Engineer: What is the target, and where does the binder sit?

Analyst: It is a DUF1330 domain-containing protein from Bradyrhizobium niftali. The site is mostly helical, with small nonpolar side chains among charged ones, and includes two arginines on strands. Any effect on binding described here is computed rather than measured, as are the structures.

Engineer: The target sequence is: MAKKGYWVGHINVTSPERYKDYMAANAVPLKKYGARFLVRNGACEVHGDALQGRRHVVIEFESYAIAKACYDSPEYQAAAKIRDEASTSDFVMIEGHEE

The starting binder, a nanobody, is: QVQLQESGGGTVQPGGSLKLSCSAAPERSFRLRFMGWFRQAPGQEREFVAGIIWSRGSTYYADSVKGRFTISRDNAMNAVYLQMNSVKAEDTAVYYCAASFDDDDDDSDDYYVYWGQGTQVTVSS

The predicted pose of the binder on its target:
């Protein structure tokens, strides 16, 4: 079976209104590339200091190549400029594990 | 539901100009957040052309059209326009309007994406 691709993000939102603009813009490429939210800022219990108050997301794609294609797309990069104005984040794009 | 109404497609000679229009008629609770243009040539993936973030009117362009195409809007009409100048054969494609909305009555982070039916642009010598 083919391994999935993932975006894993831990976001500190610094401008909530501007971050909504980012989410509106990123919805188009995420739909185009078949993204599926597995985690979208759900209820969480944080252990330790580094992740307090952050927004946590996990997004699944059909492959690492597709996840990378979405990230590199002109439409996502346009949205990412808004993301950078509205937040700071720790973000990793990572290949899934196949059993 | 949201309907997107596209118009303005047709045949144009290389180096010519064409203007595309798209308007959105959202339900009252839906707020327009983004509009843009995508295009698809036969056998190719749909690719981004240009977009506008509705809150501030910021515009974004694909590198392949920068300097030749201009996206603009009529905020009151919920309409977006694509002015295509200096067109090339590779601009031949079906052009799709896309829009993203949130629901003013809903505090979720869900955004709703709608596509138009498409309008054909053909650049022929």
């Amino acid at each position: 079976m083919a391994k999935k691709g993932y975006w894993v993000g831990h976001i500190n939102v610094t401008s909530p209104e501007r971050y909504k603009d980012y989410m509106a813009a990123n919805a188009v490429p995420l739909k185009k590339y078949g993204a599926r939210f597995l985690v979208r800022n759900g209820a969480c219990e944080v252990h330790g200091d580094a992740l307090q108050g952050r927004r946590h997301v996990v997004i699944e794609f059909e492959s690492y190549a597709i996840a990378k294609a979405c990230y590199d797309s002109p439409e996502y990069q346009a949205a990412a400029k808004i993301r950078d104005e509205a937040s700071t984040s720790d973000f990793v794009m990572i290949e899934g594990h196949e059993e | 539901q949201v309907q997107l109404q596209e118009s303005g497609g047709g045949t144009v000679q290389p180096g010519g100009s064409l203007k595309l229009s798209c308007s959105a008629a959202p339900e009252r609770s839906f707020r327009l957040r983004f509009m843009g243009w995508f295009r698809q040539a036969p056998g190719q993936e749909r690719e981004f052309v240009a977009g506008i973030i509705w809150s501030r009117g910021s515009t974004y362009y694909a590198d392949s059209v920068k300097g030749r195409f201009t996206i603009s809007r009529d905020n009151a009409m919920n309409a977006v326009y694509l002015q295509m100048n200096s067109v090339k054969a590779e601009d031949t494609a079906v052009y799709y309007c896309a829009a993203s909305f949130d629901d003013d009555d809903d505090d979720s982070d869900d955004y709703y994406v709608y596509w138009g039916q498409g309008t054909q642009v053909t650049v022929s010598s």

Numbering runs sequentially along each chain, with no antibody scheme. What does R33N in CDR1 do?

Analyst: Predicted binding is greatly reduced. The binder's Arg33 forms a salt bridge with the target's Asp21 and rests against Ala24. Asparagine is shorter and neutral, so losing that charge pair is a likely cause, though the new complex is too uncertain to show contacts.

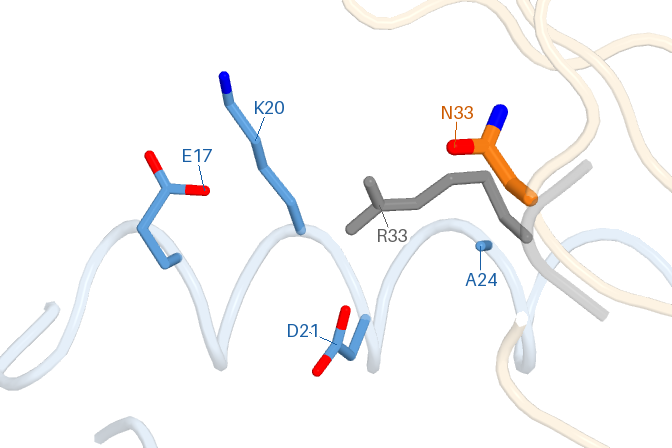
R33N near the target's Asp21 and Ala24, with the old side chain gray, the new one orange and target residues blue. Here and below, any dashes link polar atoms that lie close in one sampled model; some don't hold up in repeat predictions, and the text doesn't count them.

Engineer: What about Y60W in CDR2?

Analyst: It is predicted to impair binding. The binder's Tyr60 lies against the target's Ala78 and Ile82, and with tryptophan no reliable arrangement emerges. The larger double ring may fit this helical surface poorly.

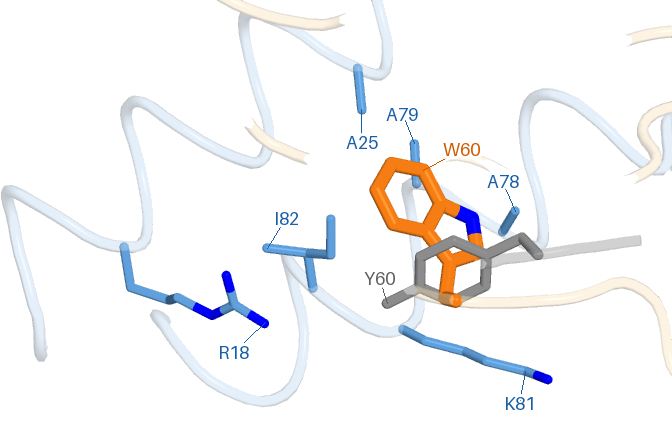
Y60W beside the target's Ala78, Lys81 and Ile82.

Engineer: And R33Y/Y111F, in CDR1 and CDR3?

Analyst: The pair is predicted to be damaging. The binder's Tyr111 hydrogen-bonds to the backbone of the target's Lys20 and touches Met23, Ala24 and Ala27. This design removes both its hydroxyl and the charge of Arg33. The complex is uncertain, and either loss could matter.

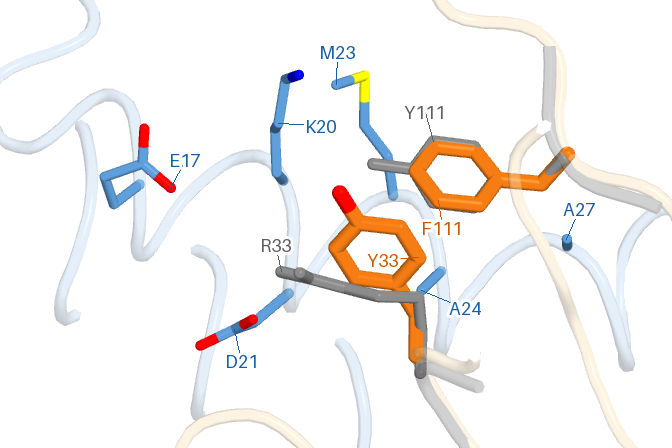
R33Y/Y111F with the target's Lys20, Asp21, Met23 and Ala24.

Engineer: How does R56W/V113F fare, in CDR2 and CDR3?

Analyst: Predicted binding is reduced. The binder's Arg56 sits against the target's Arg18, like charge beside like, while Val113 meets the target's Ala27 and Val28. Either new ring might crowd the interface, but without a dependable structure the two cannot be separated.

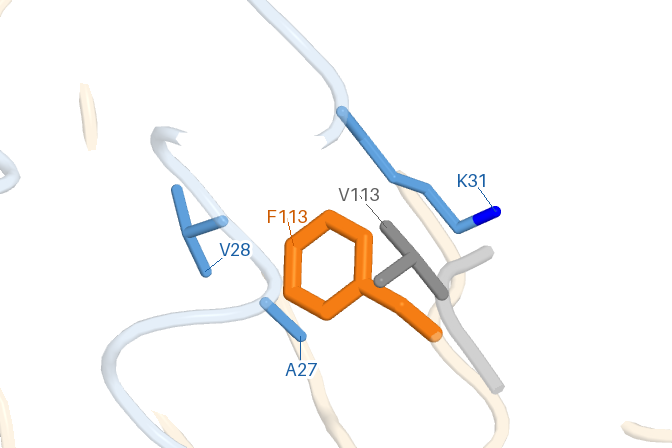
V113F near the target's Ala27, Val28 and Lys31.

Engineer: What happens with S55G/R56G, both in CDR2?

Analyst: Predicted binding is essentially unchanged, so the starting design remains the running best. The binder's Ser55 gives up a hydrogen bond to the target's Asp21, Arg56 leaves Arg18, and neither glycine keeps a lasting contact. These side chains may contribute little, or relief from repulsion may offset the lost bond.

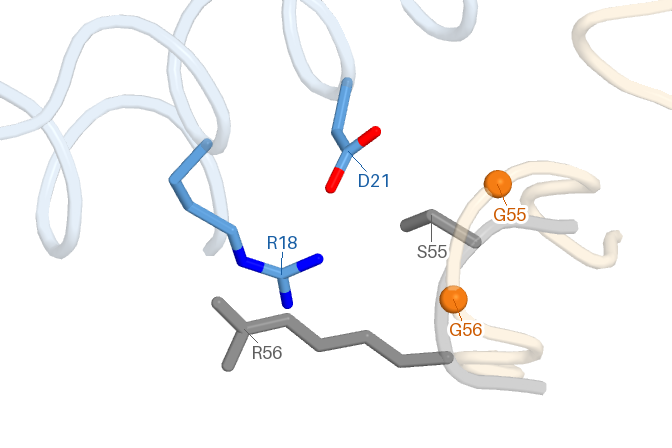
S55G/R56G near the target's Arg18 and Asp21.

Engineer: And R56D/D109R, in CDR2 and CDR3?

Analyst: The combination is predicted to be tolerated, with no clear gain. The binder's Asp56 now forms a salt bridge with the target's Arg18. Meanwhile, position 109 loses its salt bridge to the target's Arg55 and its packing against Met23 and Arg40, keeping only a backbone hydrogen bond to Arg40. Elsewhere, the binder's Arg33 and Tyr60 pick up contacts with Lys20 and Lys81, respectively. Gains and losses may cancel.

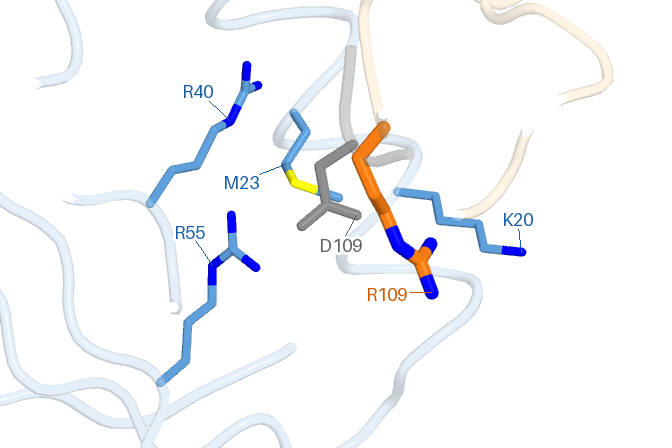
D109R with the target's Met23, Arg40 and Arg55.

Engineer: What comes of R33Y/Y111K?

Analyst: This design is predicted to impair binding severely, and its placement is unreliable. It loses more than R33Y/Y111F, from which it differs only at binder position 111. That suggests a charged lysine suits the target's nonpolar Met23 and Ala24 less well than a ring does.

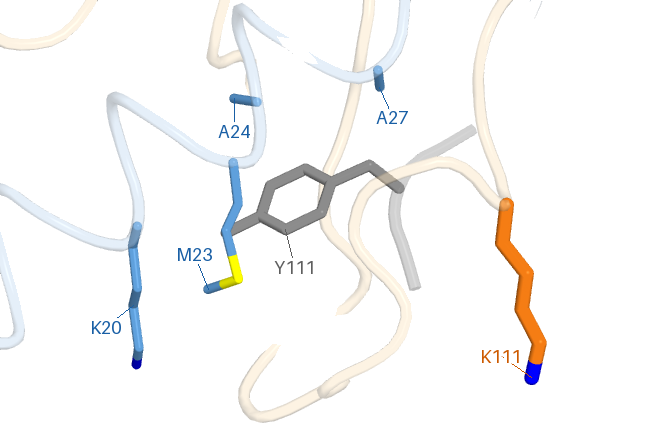
Y111K, laid onto the earlier design's pose, near the target's Lys20, Met23, Ala24 and Ala27.

Engineer: What about R56G alone?

Analyst: It leaves predicted binding about level. Glycine drops both the contact with the target's Arg18 and the closeness of like charges, so Arg56 seems to offer little net benefit here. The similar result for S55G/R56G suggests that the binder's Ser55 is also dispensable once Arg56 is gone.

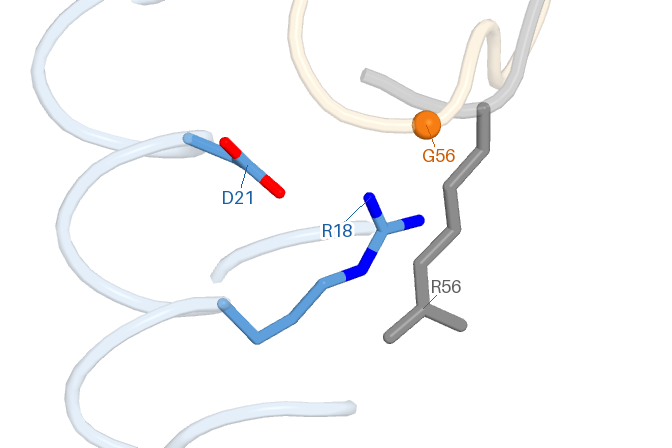
R56G near the target's Arg18 and Asp21.

Engineer: What does I53Y in CDR2 do?

Analyst: It is predicted to be highly damaging. The binder's Ile53 fits against the target's Asp21 and Ile82, spanning two helices. No trustworthy complex emerges with tyrosine, whose long, rigid side chain may need more room than this spot offers.

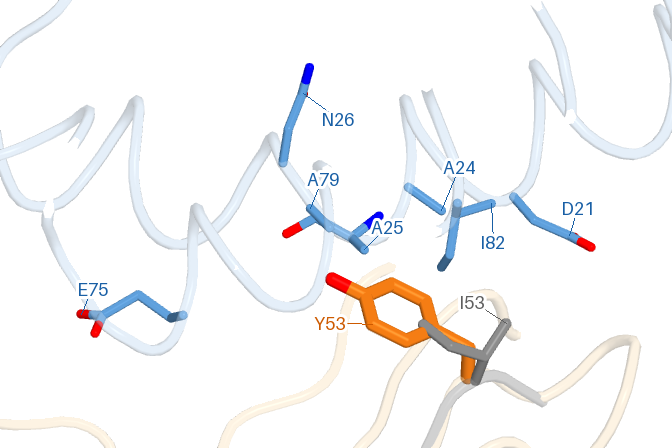
I53Y, laid onto the earlier design's pose, among the target's Asp21, Ala25 and Ile82.

Engineer: And Y60F/Y111R?

Analyst: Predicted binding is reduced, with the binder's placement in doubt. Position 60 keeps a ring but loses its hydroxyl. Position 111 puts a positive charge where tyrosine meets the target's Met23 and Ala24, close to Lys20. A poor charge match would agree with the lysine result, but Phe60 may contribute too.

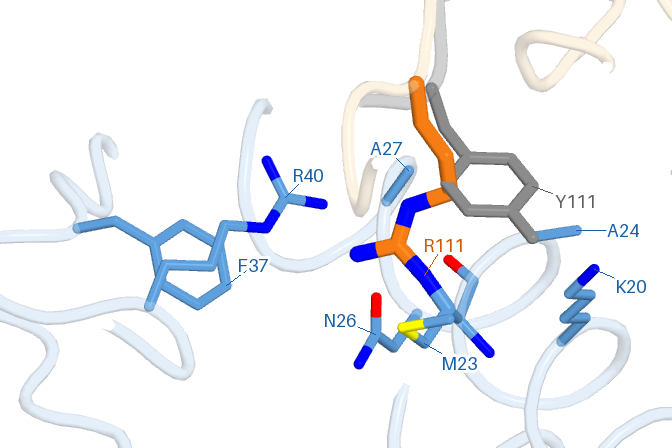
Y111R near the target's Lys20, Met23, Ala24 and Arg40.

Engineer: How about F34Y/Y111F, in CDR1 and CDR3?

Analyst: Predicted binding is greatly improved, and this becomes the running best. The binder's Phe34 touches the target's Ala25 and Val28; Tyr34 keeps both and adds Ala24. Phe111 stays against Met23 and Ala24 but loses the Ala27 contact and the hydrogen bond to Lys20. The rings may settle better around Ala24, though neither replacement can take the credit alone. The hydroxyl at 111 is apparently expendable, which points toward Arg33 as the costly loss in R33Y/Y111F.

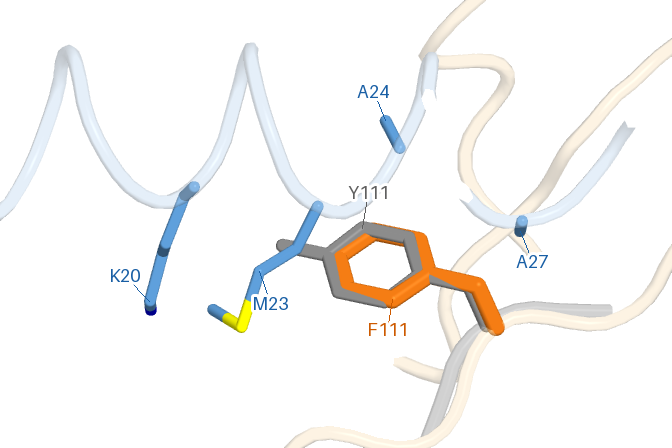
Y111F with the target's Lys20, Met23, Ala24 and Ala27.

Engineer: With those carried forward, what does Y34D/R56E do?

Analyst: The pair is predicted to impair binding heavily, leaving no credible complex. Aspartate replaces the binder's ring over the target's Ala24, Ala25 and Val28 with a small charged group, probably a poor match for that nonpolar patch. In the running best, Arg56 also forms a salt bridge with the target's Asp21, which glutamate cannot make.

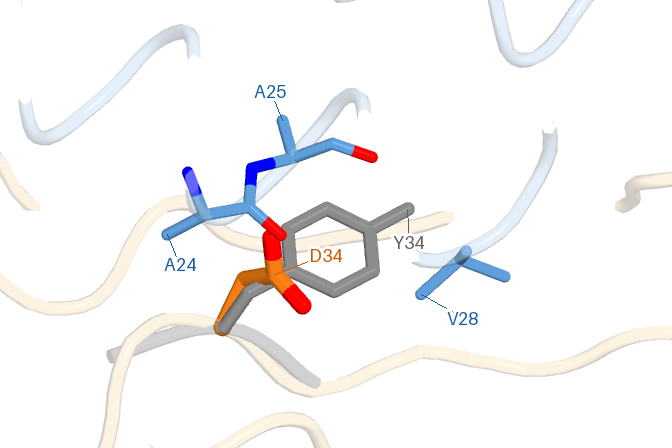
Y34D, laid onto the earlier design's pose, near the target's Ala24, Ala25 and Val28.

Engineer: And Y34F/R56F?

Analyst: Predicted binding is sharply reduced. The binder's Phe34 touches the same target residues as Tyr34. Phe56 leaves the target's Arg18 and merely rests against Asp21, without the salt bridge. That loss or the missing hydroxyl at 34 could matter, but the contacts do not readily explain so large a drop.

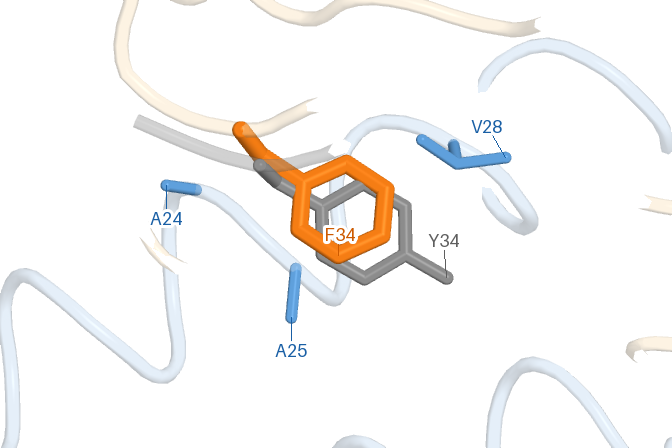
Y34F over the target's Ala24, Ala25 and Val28.

Engineer: What is the effect of Y34L/D109S?

Analyst: It is predicted to be very damaging, and the resulting structure is uncertain. Leucine keeps binder position 34 nonpolar but lacks the flat ring, while serine cannot reproduce Asp109's salt bridge to the target's Arg55. The tolerance of R56D/D109R hints that the ring is the greater loss, although that design has possible compensations.

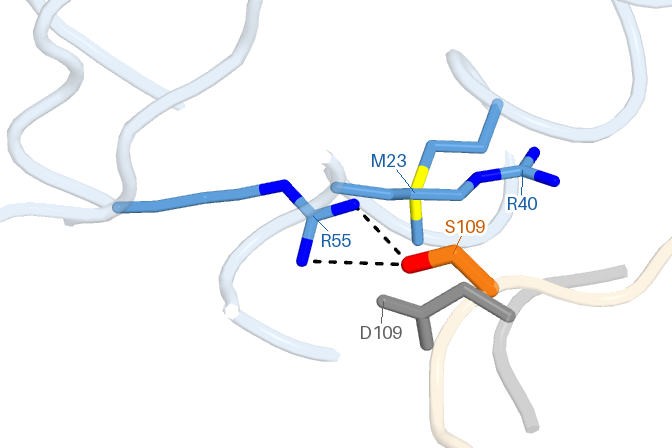
D109S near the target's Met23, Arg40 and Arg55.

Engineer: What about F111L alone?

Analyst: The replacement is predicted to impair binding. The binder's Leu111 still touches the target's Met23 and Ala24, so contact partners alone do not explain it. A broad aromatic face may cover them better than a smaller, branched side chain.

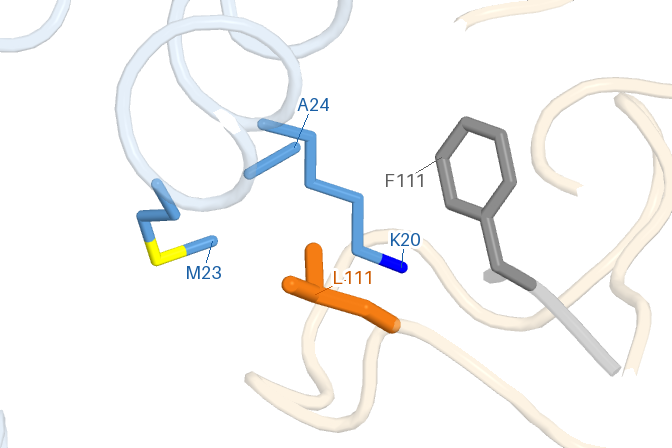
F111L near the target's Lys20, Met23 and Ala24, with the old binder laid onto the new pose.

Engineer: How does S58D in CDR2 fare?

Analyst: It is predicted to be advantageous and joins F34Y/Y111F in the running best. The binder's Ser58 has no persistent contact with the target, whereas Asp58 forms a salt bridge with Arg18. The gain plausibly comes from adding a charge pair without giving up an existing contact.

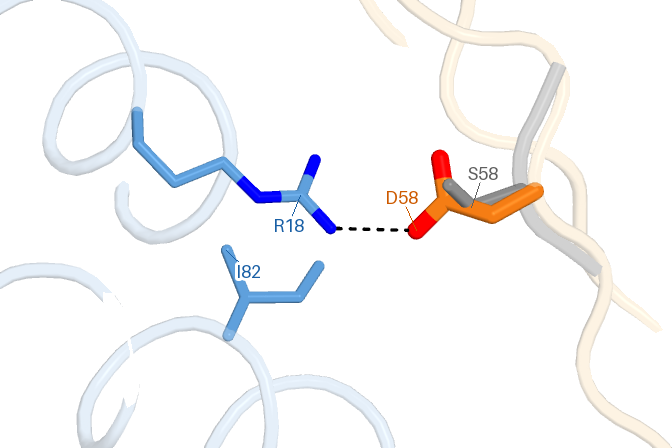
S58D with the target's Arg18 and Ile82.

Engineer: And D109E in CDR3?

Analyst: Predicted binding is about unchanged, and Asp109 stays. The binder's Glu109 keeps the salt bridge to the target's Arg55, the Met23 contact and the backbone hydrogen bond to Arg40, losing only the packing against Arg40. Either length of acidic side chain seems to fit.

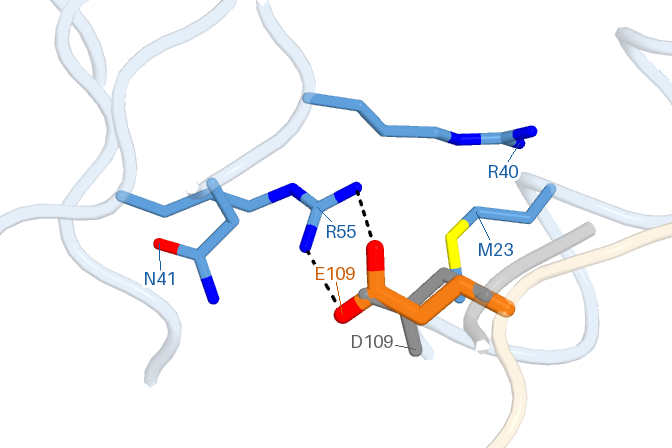
D109E with the target's Met23, Arg40 and Arg55.

Engineer: Which design is best overall?

Analyst: The one carrying F34Y/S58D/Y111F. Its predicted binding is greatly improved over the start, and its interface is modelled with confidence. Its sequence is: QVQLQESGGGTVQPGGSLKLSCSAAPERSFRLRYMGWFRQAPGQEREFVAGIIWSRGDTYYADSVKGRFTISRDNAMNAVYLQMNSVKAEDTAVYYCAASFDDDDDDSDDFYVYWGQGTQVTVSS

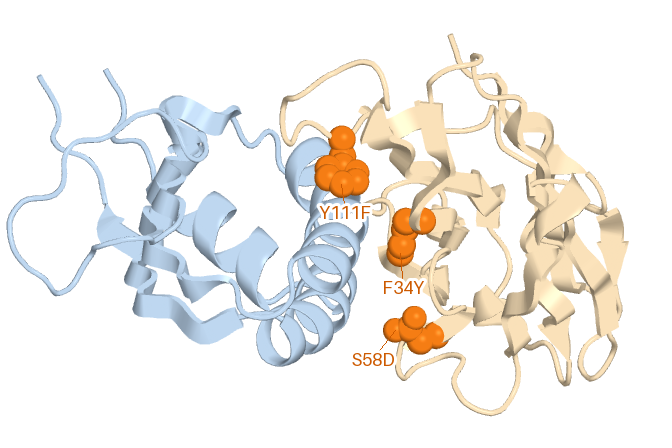
The whole final complex, with the target pale blue, the binder pale orange and side chains that differ from the start as orange spheres.

Engineer: What does this target want from a binder?

Analyst: The predictions favor aromatic cover for the target's Met23, Ala24, Ala25 and Val28, best supplied here by the binder's Tyr34 and Phe111 together. They also favor keeping Ile53 and Tyr60 against the target's Ile82. Framework residues Phe38, Phe48 and Trp115 extend the interface over the target's Val28, Pro74 and Glu75, though none is varied here.

Around that core, they favor opposite charges: the binder's Arg33 with the target's Asp21, and Asp58 with Arg18. Aspartate or glutamate at binder position 109 pairs with Arg55, and the unvaried Asp110 with Arg40. Binder positions 55 and 56 accept glycine in the starting design, but that may not hold once Tyr34 and Phe111 are present.

The predictions argue against losing Arg33, enlarging the side chains at 53 or 60, or replacing the ring at 111 with leucine. With less certainty, because the replacements come in pairs, they also disfavor a nonaromatic residue at 34, a positive charge at 111, and bulky rings at 56 or 113.